Designing a minibinder against a loop-rich protein surface

How can a bundle of helices fit a surface where greasy side chains, positive charges and polar loops lie close together? That is the problem posed by this site on NADH:ubiquinone oxidoreductase intermediate-associated protein 30 domain-containing protein. All structures and outcomes here are model predictions rather than experimental results.

Target sequence, possibly a single domain: MNLNPAWEYVADNVMGGVSNGGMRQETYQSRKAAILYGNLSLDNNGGFIQIASDLNSDGTAFDASMWTGLELDVSGNSDRYDIRLRTDQLTKPWESFRTEFTATPDWQTLRIPFGTFTSHKTEAIFDPTQLRRIGILAIGRKFHAEVAVAGVRLYRI

Starting binder, 92 residues: MDIFARWFKQLYREAMDRVLRLVEDERLREELRRRVGAAEAEEGPSHERAISFLRGIAELVNENPDPELDRIVAEFSYEMDLVLLEYRAANA

Structure prediction before any mutation:
Amino acid sequence: MNLNPAWEYVADNVMGGVSNGGMRQETYQSRKAAILYGNLSLDNNGGFIQIASDLNSDGTAFDASMWTGLELDVSGNSDRYDIRLRTDQLTKPWESFRTEFTATPDWQTLRIPFGTFTSHKTEAIFDPTQLRRIGILAIGRKFHAEVAVAGVRLYRI
Amino acid sequence: MDIFARWFKQLYREAMDRVLRLVEDERLREELRRRVGAAEAEEGPSHERAISFLRGIAELVNENPDPELDRIVAEFSYEMDLVLLEYRAANA
């Protein structure tokens, strides 16, 4: 099932950070993609850039309980990036479910079972009936980020 | 008390605690404690005080580079950013 996220760029400059990046939507290695790119800086309370989207345009939860997990088409510069999910179970903005991937230069299809995501600062167990938001992050060190996302799908076995 | 003020305080107390577990140099530990005290004593909205707190931690960590400390500060910055976005939406 195709999800078609409406990606938006969010960066550390709300906190006064100076990471210099953005998002482009263009052809990347022969596929239309959203590309998160930039140079991360740890200066001035910085250290992250991201693209993120609610799964429903009205910001409400999406019931993914019929599905095994997420499937993403990704490519990039061989660096590591986070996938972070949010659900309506969460009561604090910083709570999430997360995993990491390497953005290989050749396009790859990642299949990530929902059970692979680890809880961050919450006792909640991921409930696929309440899936709300997805984010792709570059975070935690000074480096050049470049990661393209072409497709986001739900898959089942 | 404002829910956002509680959230800001919870985040920067956690960040301070995590940094102190890694910093063994007593001079740096005292400087970190001093910057926390200064940020908590500042006047103004709780979000501005939280930004000052994060800035104090980030500056100290940048003066004493360590990959694990850098990651702690970046995660704290990210989490504070999420709270700020909700705060601004709620007060628009």

The binder meets the target mainly through helix 4, supported by helices 1 and 3. Each step mutates the best design so far and is compared with it.

1. Problem: What do p.Arg55Gln in helix 3 and p.Asp81Met in helix 4 do together? Solution: The pair scores above the start and is carried forward. Binder Asp81 lies against target Val14 and Phe48, while Met81 also reaches Val10 and Met15. A flexible, uncharged chain plausibly suits this greasy patch better than a carboxylate. Binder Gln55 makes a backbone hydrogen bond to target Asn45, which arginine only grazes, and binder Tyr78 trades contact with target Arg84 for a hydrogen bond to Gln50. This step alone cannot divide the credit.

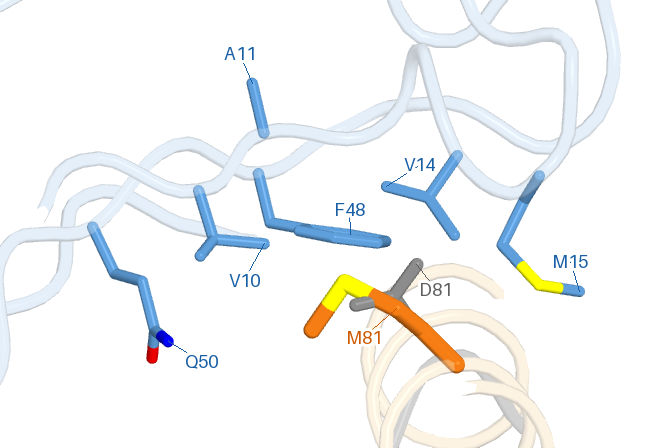
The p.Asp81Met mutation, old side chain gray and new orange, with target residues including Val10, Val14, Met15 and Phe48 in blue. These views use one predicted model apiece and draw its polar contacts as dashes; only those that persist from model to model count as bonds in the text.

2. Problem: How does helix 4 respond to p.Val83Met and p.Arg88Trp? Solution: Binding is predicted to be far weaker, so both are dropped. Binder Val83 rests against target Pro93 and Trp94, which the longer methionine only brushes. Binder Trp88 loses arginine's faint contact with target Val14. Losing valine's compact fit may matter, though neither mutation is tested alone.

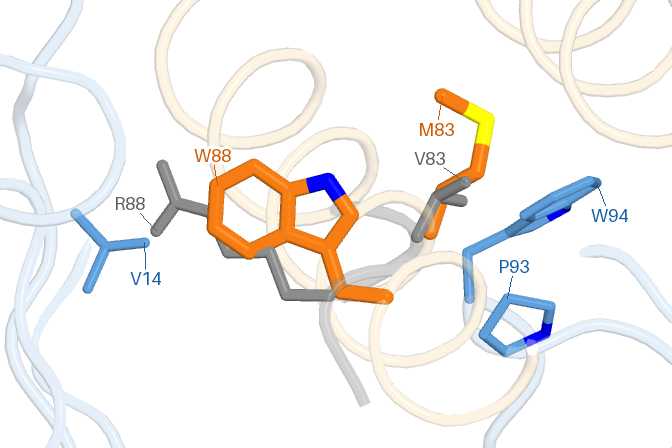
The p.Val83Met and p.Arg88Trp mutations with target Val14, Pro93 and Trp94.

3. Problem: What follows from p.Arg71Thr and p.Leu84Arg, also in helix 4? Solution: The variant scores below the best design so far and is set aside. Binder Thr71 gives up arginine's salt bridge to target Asp82 and merely skims Gly140. Binder Arg84 engages more than leucine does, hydrogen-bonding to the target's Val14 backbone and leaning on Met15, but binder Met80 loses its own contact with Met15. The losses may outweigh the gains.

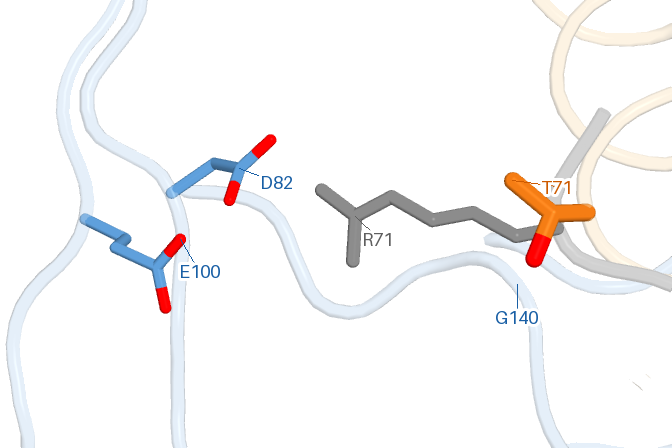
The p.Arg71Thr mutation with target Asp82, Glu100 and Gly140.

4. Problem: Does adding a hydroxyl in helix 4, through p.Phe76Tyr, matter? Solution: This design is predicted to bind more tightly, and the mutation stays. Binder Phe76 has no lasting target contact, whereas Tyr76 hydrogen-bonds to target Lys121. The benefit probably comes from offering the lysine a polar partner while preserving the aromatic ring.

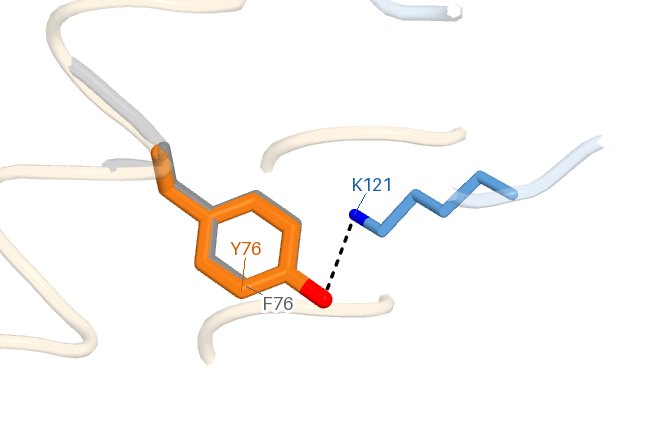
The p.Phe76Tyr mutation with target Lys121.

5. Problem: What happens with p.Gln10Phe and p.Glu14Asp in helix 1? Solution: The score is about level, and neither is adopted. Binder position 10 still lies against target Trp94, and the shorter acid at 14 keeps the salt bridge to target Lys121. Elsewhere, contacts from binder Leu54 to target Asn45 and binder Ala74 to target Gly47 lapse without evident net cost.

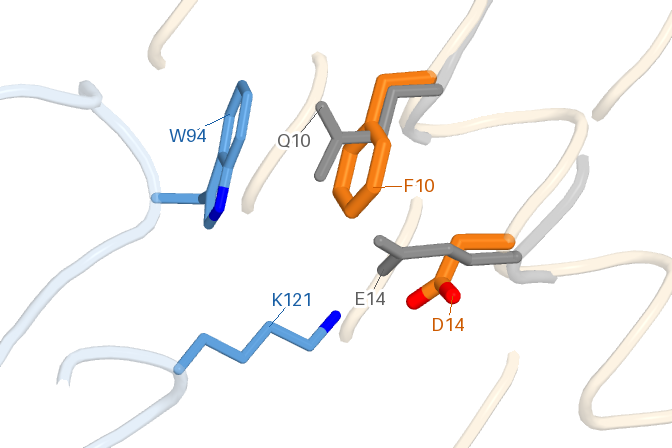
The p.Gln10Phe and p.Glu14Asp mutations with target Trp94 and Lys121.

6. Problem: How does p.Met81Arg in helix 4 fare? Solution: By the model, it is far less likely to bind, so methionine remains. Binder Arg81 gains a salt bridge to target Asp12 and a hydrogen bond to the Ala11 backbone. It still touches target Met15 and Phe48 but leaves Val10 and Val14, while binder Ile51, Leu54 and Gln55 lose contacts with target Asn45. The new polar bonds apparently cannot repay the cost of putting charge in a greasy patch.

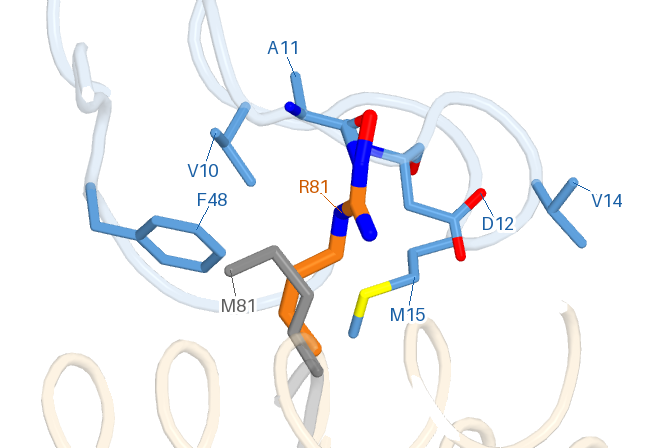
The p.Met81Arg mutation with target Val10, Ala11, Asp12, Val14, Met15 and Phe48.

7. Problem: What is the effect of p.Glu75Tyr in helix 4? Solution: The variant is predicted to bind more weakly and is discarded. Binder Glu75 forms salt bridges with target Arg84 and Arg98, while tyrosine settles against target Ile139 and Gly140 instead. Binder Leu85 also loses touch with target Val14. Pairing the arginines seems worth more than the ring's packing.

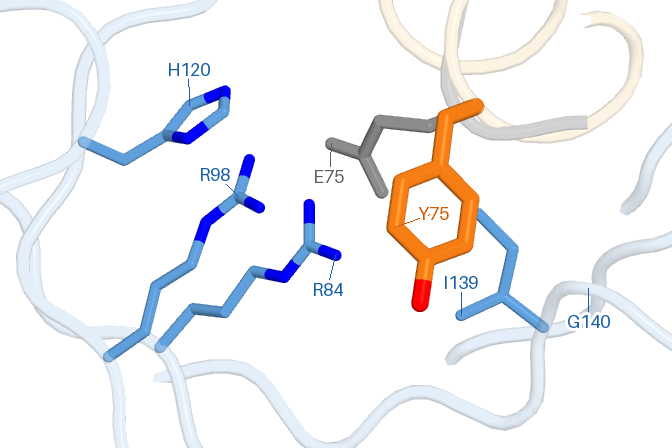
The p.Glu75Tyr mutation with target Arg84, Arg98, Ile139 and Gly140.

8. Problem: What does the charge reversal p.Arg21Glu do in helix 1? Solution: The prediction hardly moves, and arginine is retained. Neither side chain stays in contact with the target, which probably explains the indifference.

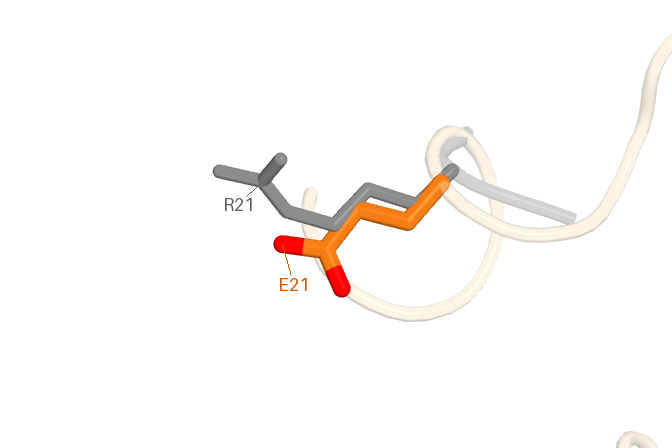
The p.Arg21Glu mutation, with no target residue near enough to draw.

9. Problem: How do p.Phe53Ala and p.Ala58Asp in helix 3 affect the design? Solution: The model finds it more likely to bind, and both are carried forward. Binder Ala58 scarcely reaches target Asn45, but Asp58 hydrogen-bonds to the backbone of Asn44 and Asn45. Binder Ser77 also nestles against that Asn45. Carboxylates readily accept bonds from backbone amides, making this a plausible explanation. Binder position 53 has no stable target contact in either form, although an indirect contribution remains possible.

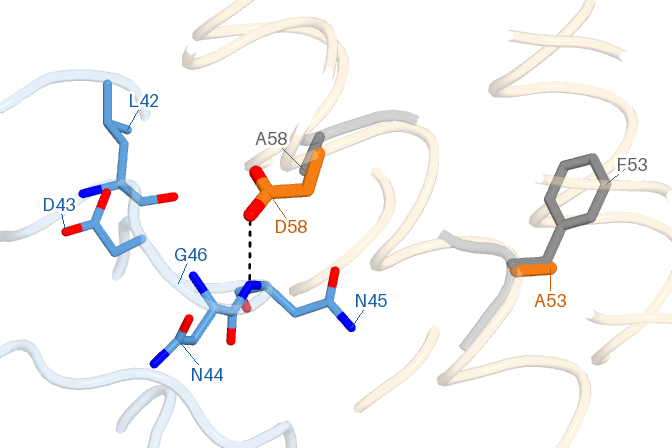
The p.Ala58Asp and p.Phe53Ala mutations with target Leu42 through Gly46.

10. Problem: What comes of p.Ser77Tyr with p.Met81Ile in helix 4? Solution: The pair scores below the best design so far and is not kept. Binder Tyr77 touches target Met15 and Asn45 but lacks serine's hydrogen bond to the Asn45 backbone. Binder Ile81 stays on the greasy patch, exchanging target Val10 for Asp12. Binder Ile51, Leu54 and Gln55 again lose contacts with target Asn45. Either the bulky ring or the branched chain could be disturbing the fit.

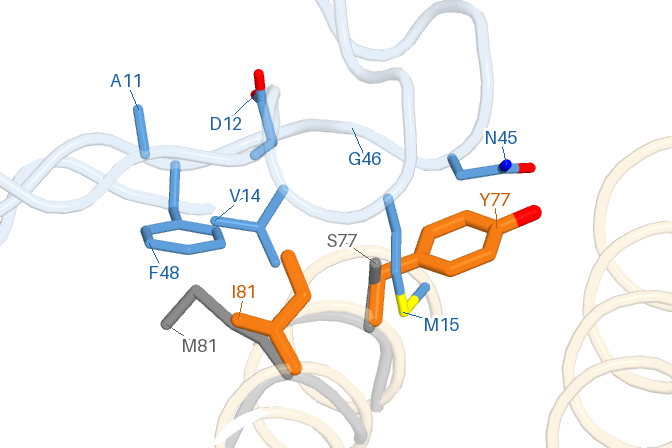
The p.Met81Ile and p.Ser77Tyr mutations with target Asp12, Val14, Met15, Asn45 and Phe48.

11. Problem: What if p.Gln55Arg restores the starting residue in helix 3? Solution: Predicted binding is essentially unchanged, so glutamine stays. Binder Arg55 keeps the backbone hydrogen bond to target Asn45 and adds contact with Asn44 and Asn45. That bond evidently does not require glutamine, and the tie suggests that binder Met81 supplies most of the gain in step 1.

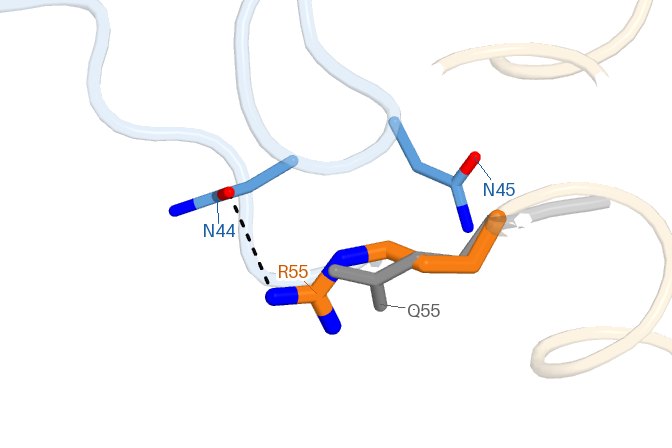
The p.Gln55Arg mutation with target Asn44 and Asn45.

12. Problem: How do p.Asp58Tyr in helix 3 and p.Asp70Trp in helix 4 perform? Solution: They score about even with the best design so far and are left out. Binder Tyr58 replaces aspartate's backbone bonds with a bond to the target's Gly46 backbone, lying along Leu42, Asn45 and Gly46. Binder Trp70, like aspartate, touches target Leu42. Contacts lost by binder Ile51, Asn62 and Ala74 may offset the added packing.

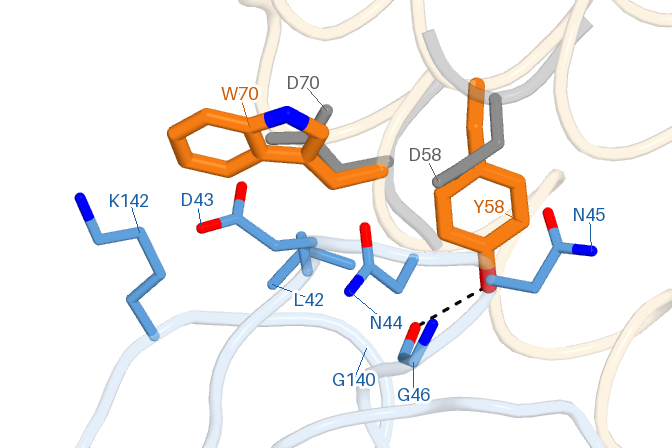
The p.Asp58Tyr and p.Asp70Trp mutations with target Leu42 through Gly46, Gly140 and Lys142.

13. Problem: What results from p.Tyr76Gln and p.Tyr78Val in helix 4? Solution: The variant scores far below the best design so far and is rejected. The model cannot place it reliably, so its contacts are unknown. Beforehand, binder Tyr76 bonds to target Lys121, while binder Tyr78 fits against target Phe48, Gln50, Leu137 and Ile139 and hydrogen-bonds to Gln50. Valine is probably too small for that role, but the two effects cannot be separated.

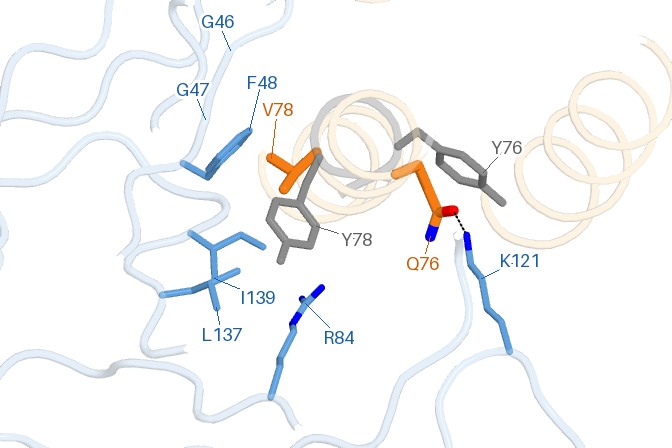
The p.Tyr78Val and p.Tyr76Gln mutations with target Phe48, Arg84, Lys121, Leu137 and Ile139.

14. Problem: What do p.Leu54Met in helix 3 and p.Met80Ala in helix 4 bring? Solution: The model rates binding about equally likely, and neither is retained. Binder Met54 has looser contact with target Asn45 than leucine does, while Ala80, like methionine, reaches target Met15. Binder Glu86 gains a salt bridge to target Arg86, perhaps balancing binder Ser77's lost bond to the Asn45 backbone.

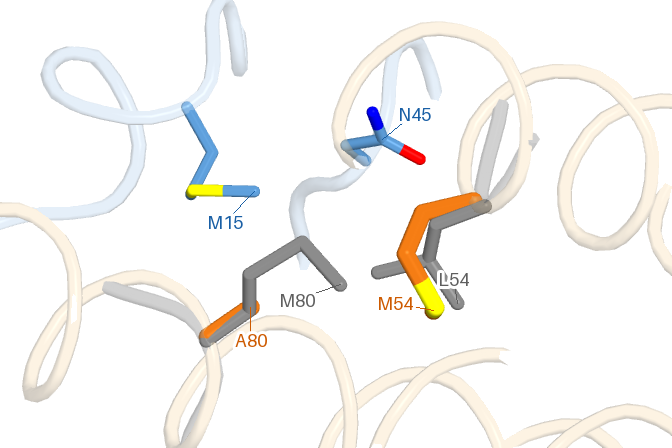
The p.Leu54Met and p.Met80Ala mutations with target Met15 and Asn45.

15. Problem: How does the design take p.Ala41Ser in helix 2 and p.Met80Phe in helix 4? Solution: It scores much the same, and both are passed over. Binder position 41 makes no sustained target contact either way, and Phe80 takes over methionine's contact with target Met15. Binder Asp58 gains packing against target Asn45, while binder Ser77 loses its hydrogen bond there and binder Ile51 leaves Met15. Position 80 appears tolerant of nonpolar side chains of quite different sizes.

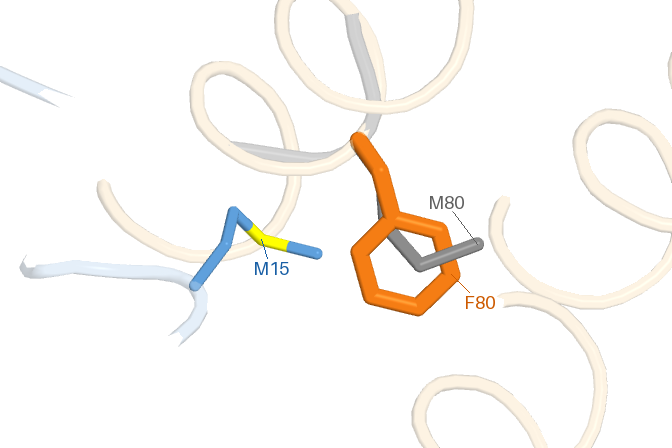
The p.Met80Phe mutation with target Met15.

The best design overall comes from step 9 and carries p.Phe53Ala, p.Arg55Gln, p.Ala58Asp, p.Phe76Tyr and p.Asp81Met. It scores far above the start, and its interface is predicted with confidence.

Final binder: MDIFARWFKQLYREAMDRVLRLVEDERLREELRRRVGAAEAEEGPSHERAISALQGIDELVNENPDPELDRIVAEYSYEMMLVLLEYRAANA

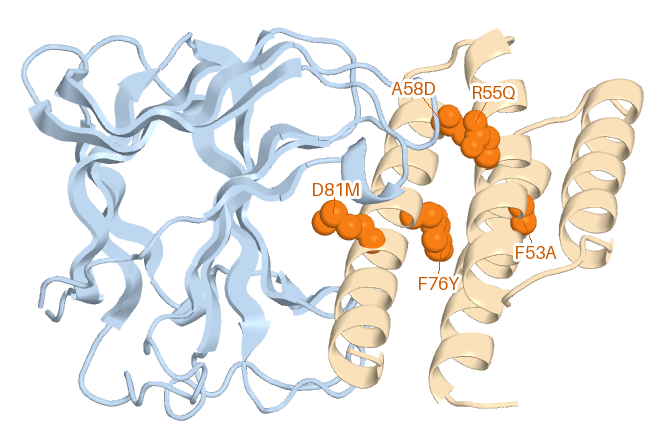
The final complex, target pale blue and binder pale orange, with side chains that differ from the start as orange spheres.

The predictions favor an interface carried by binder helix 4. They prefer methionine at 81 for the target's Val10, Val14, Met15 and Phe48 patch, glutamate at 75 for target Arg84 and Arg98, and tyrosine at 76 for target Lys121. Paired mutations give less certain support to binder Arg71, small polar Ser77, aromatic Tyr78 and compact Val83, and to a side chain at 58 that hydrogen-bonds to the target's Asn44 to Gly46 backbone. Binder positions 21, 55 and 80 appear more forgiving. The changes to avoid, by the model, are putting charge at 81, trading the salt bridges at 75 for a ring, and replacing the tyrosines at 76 and 78 together with smaller residues.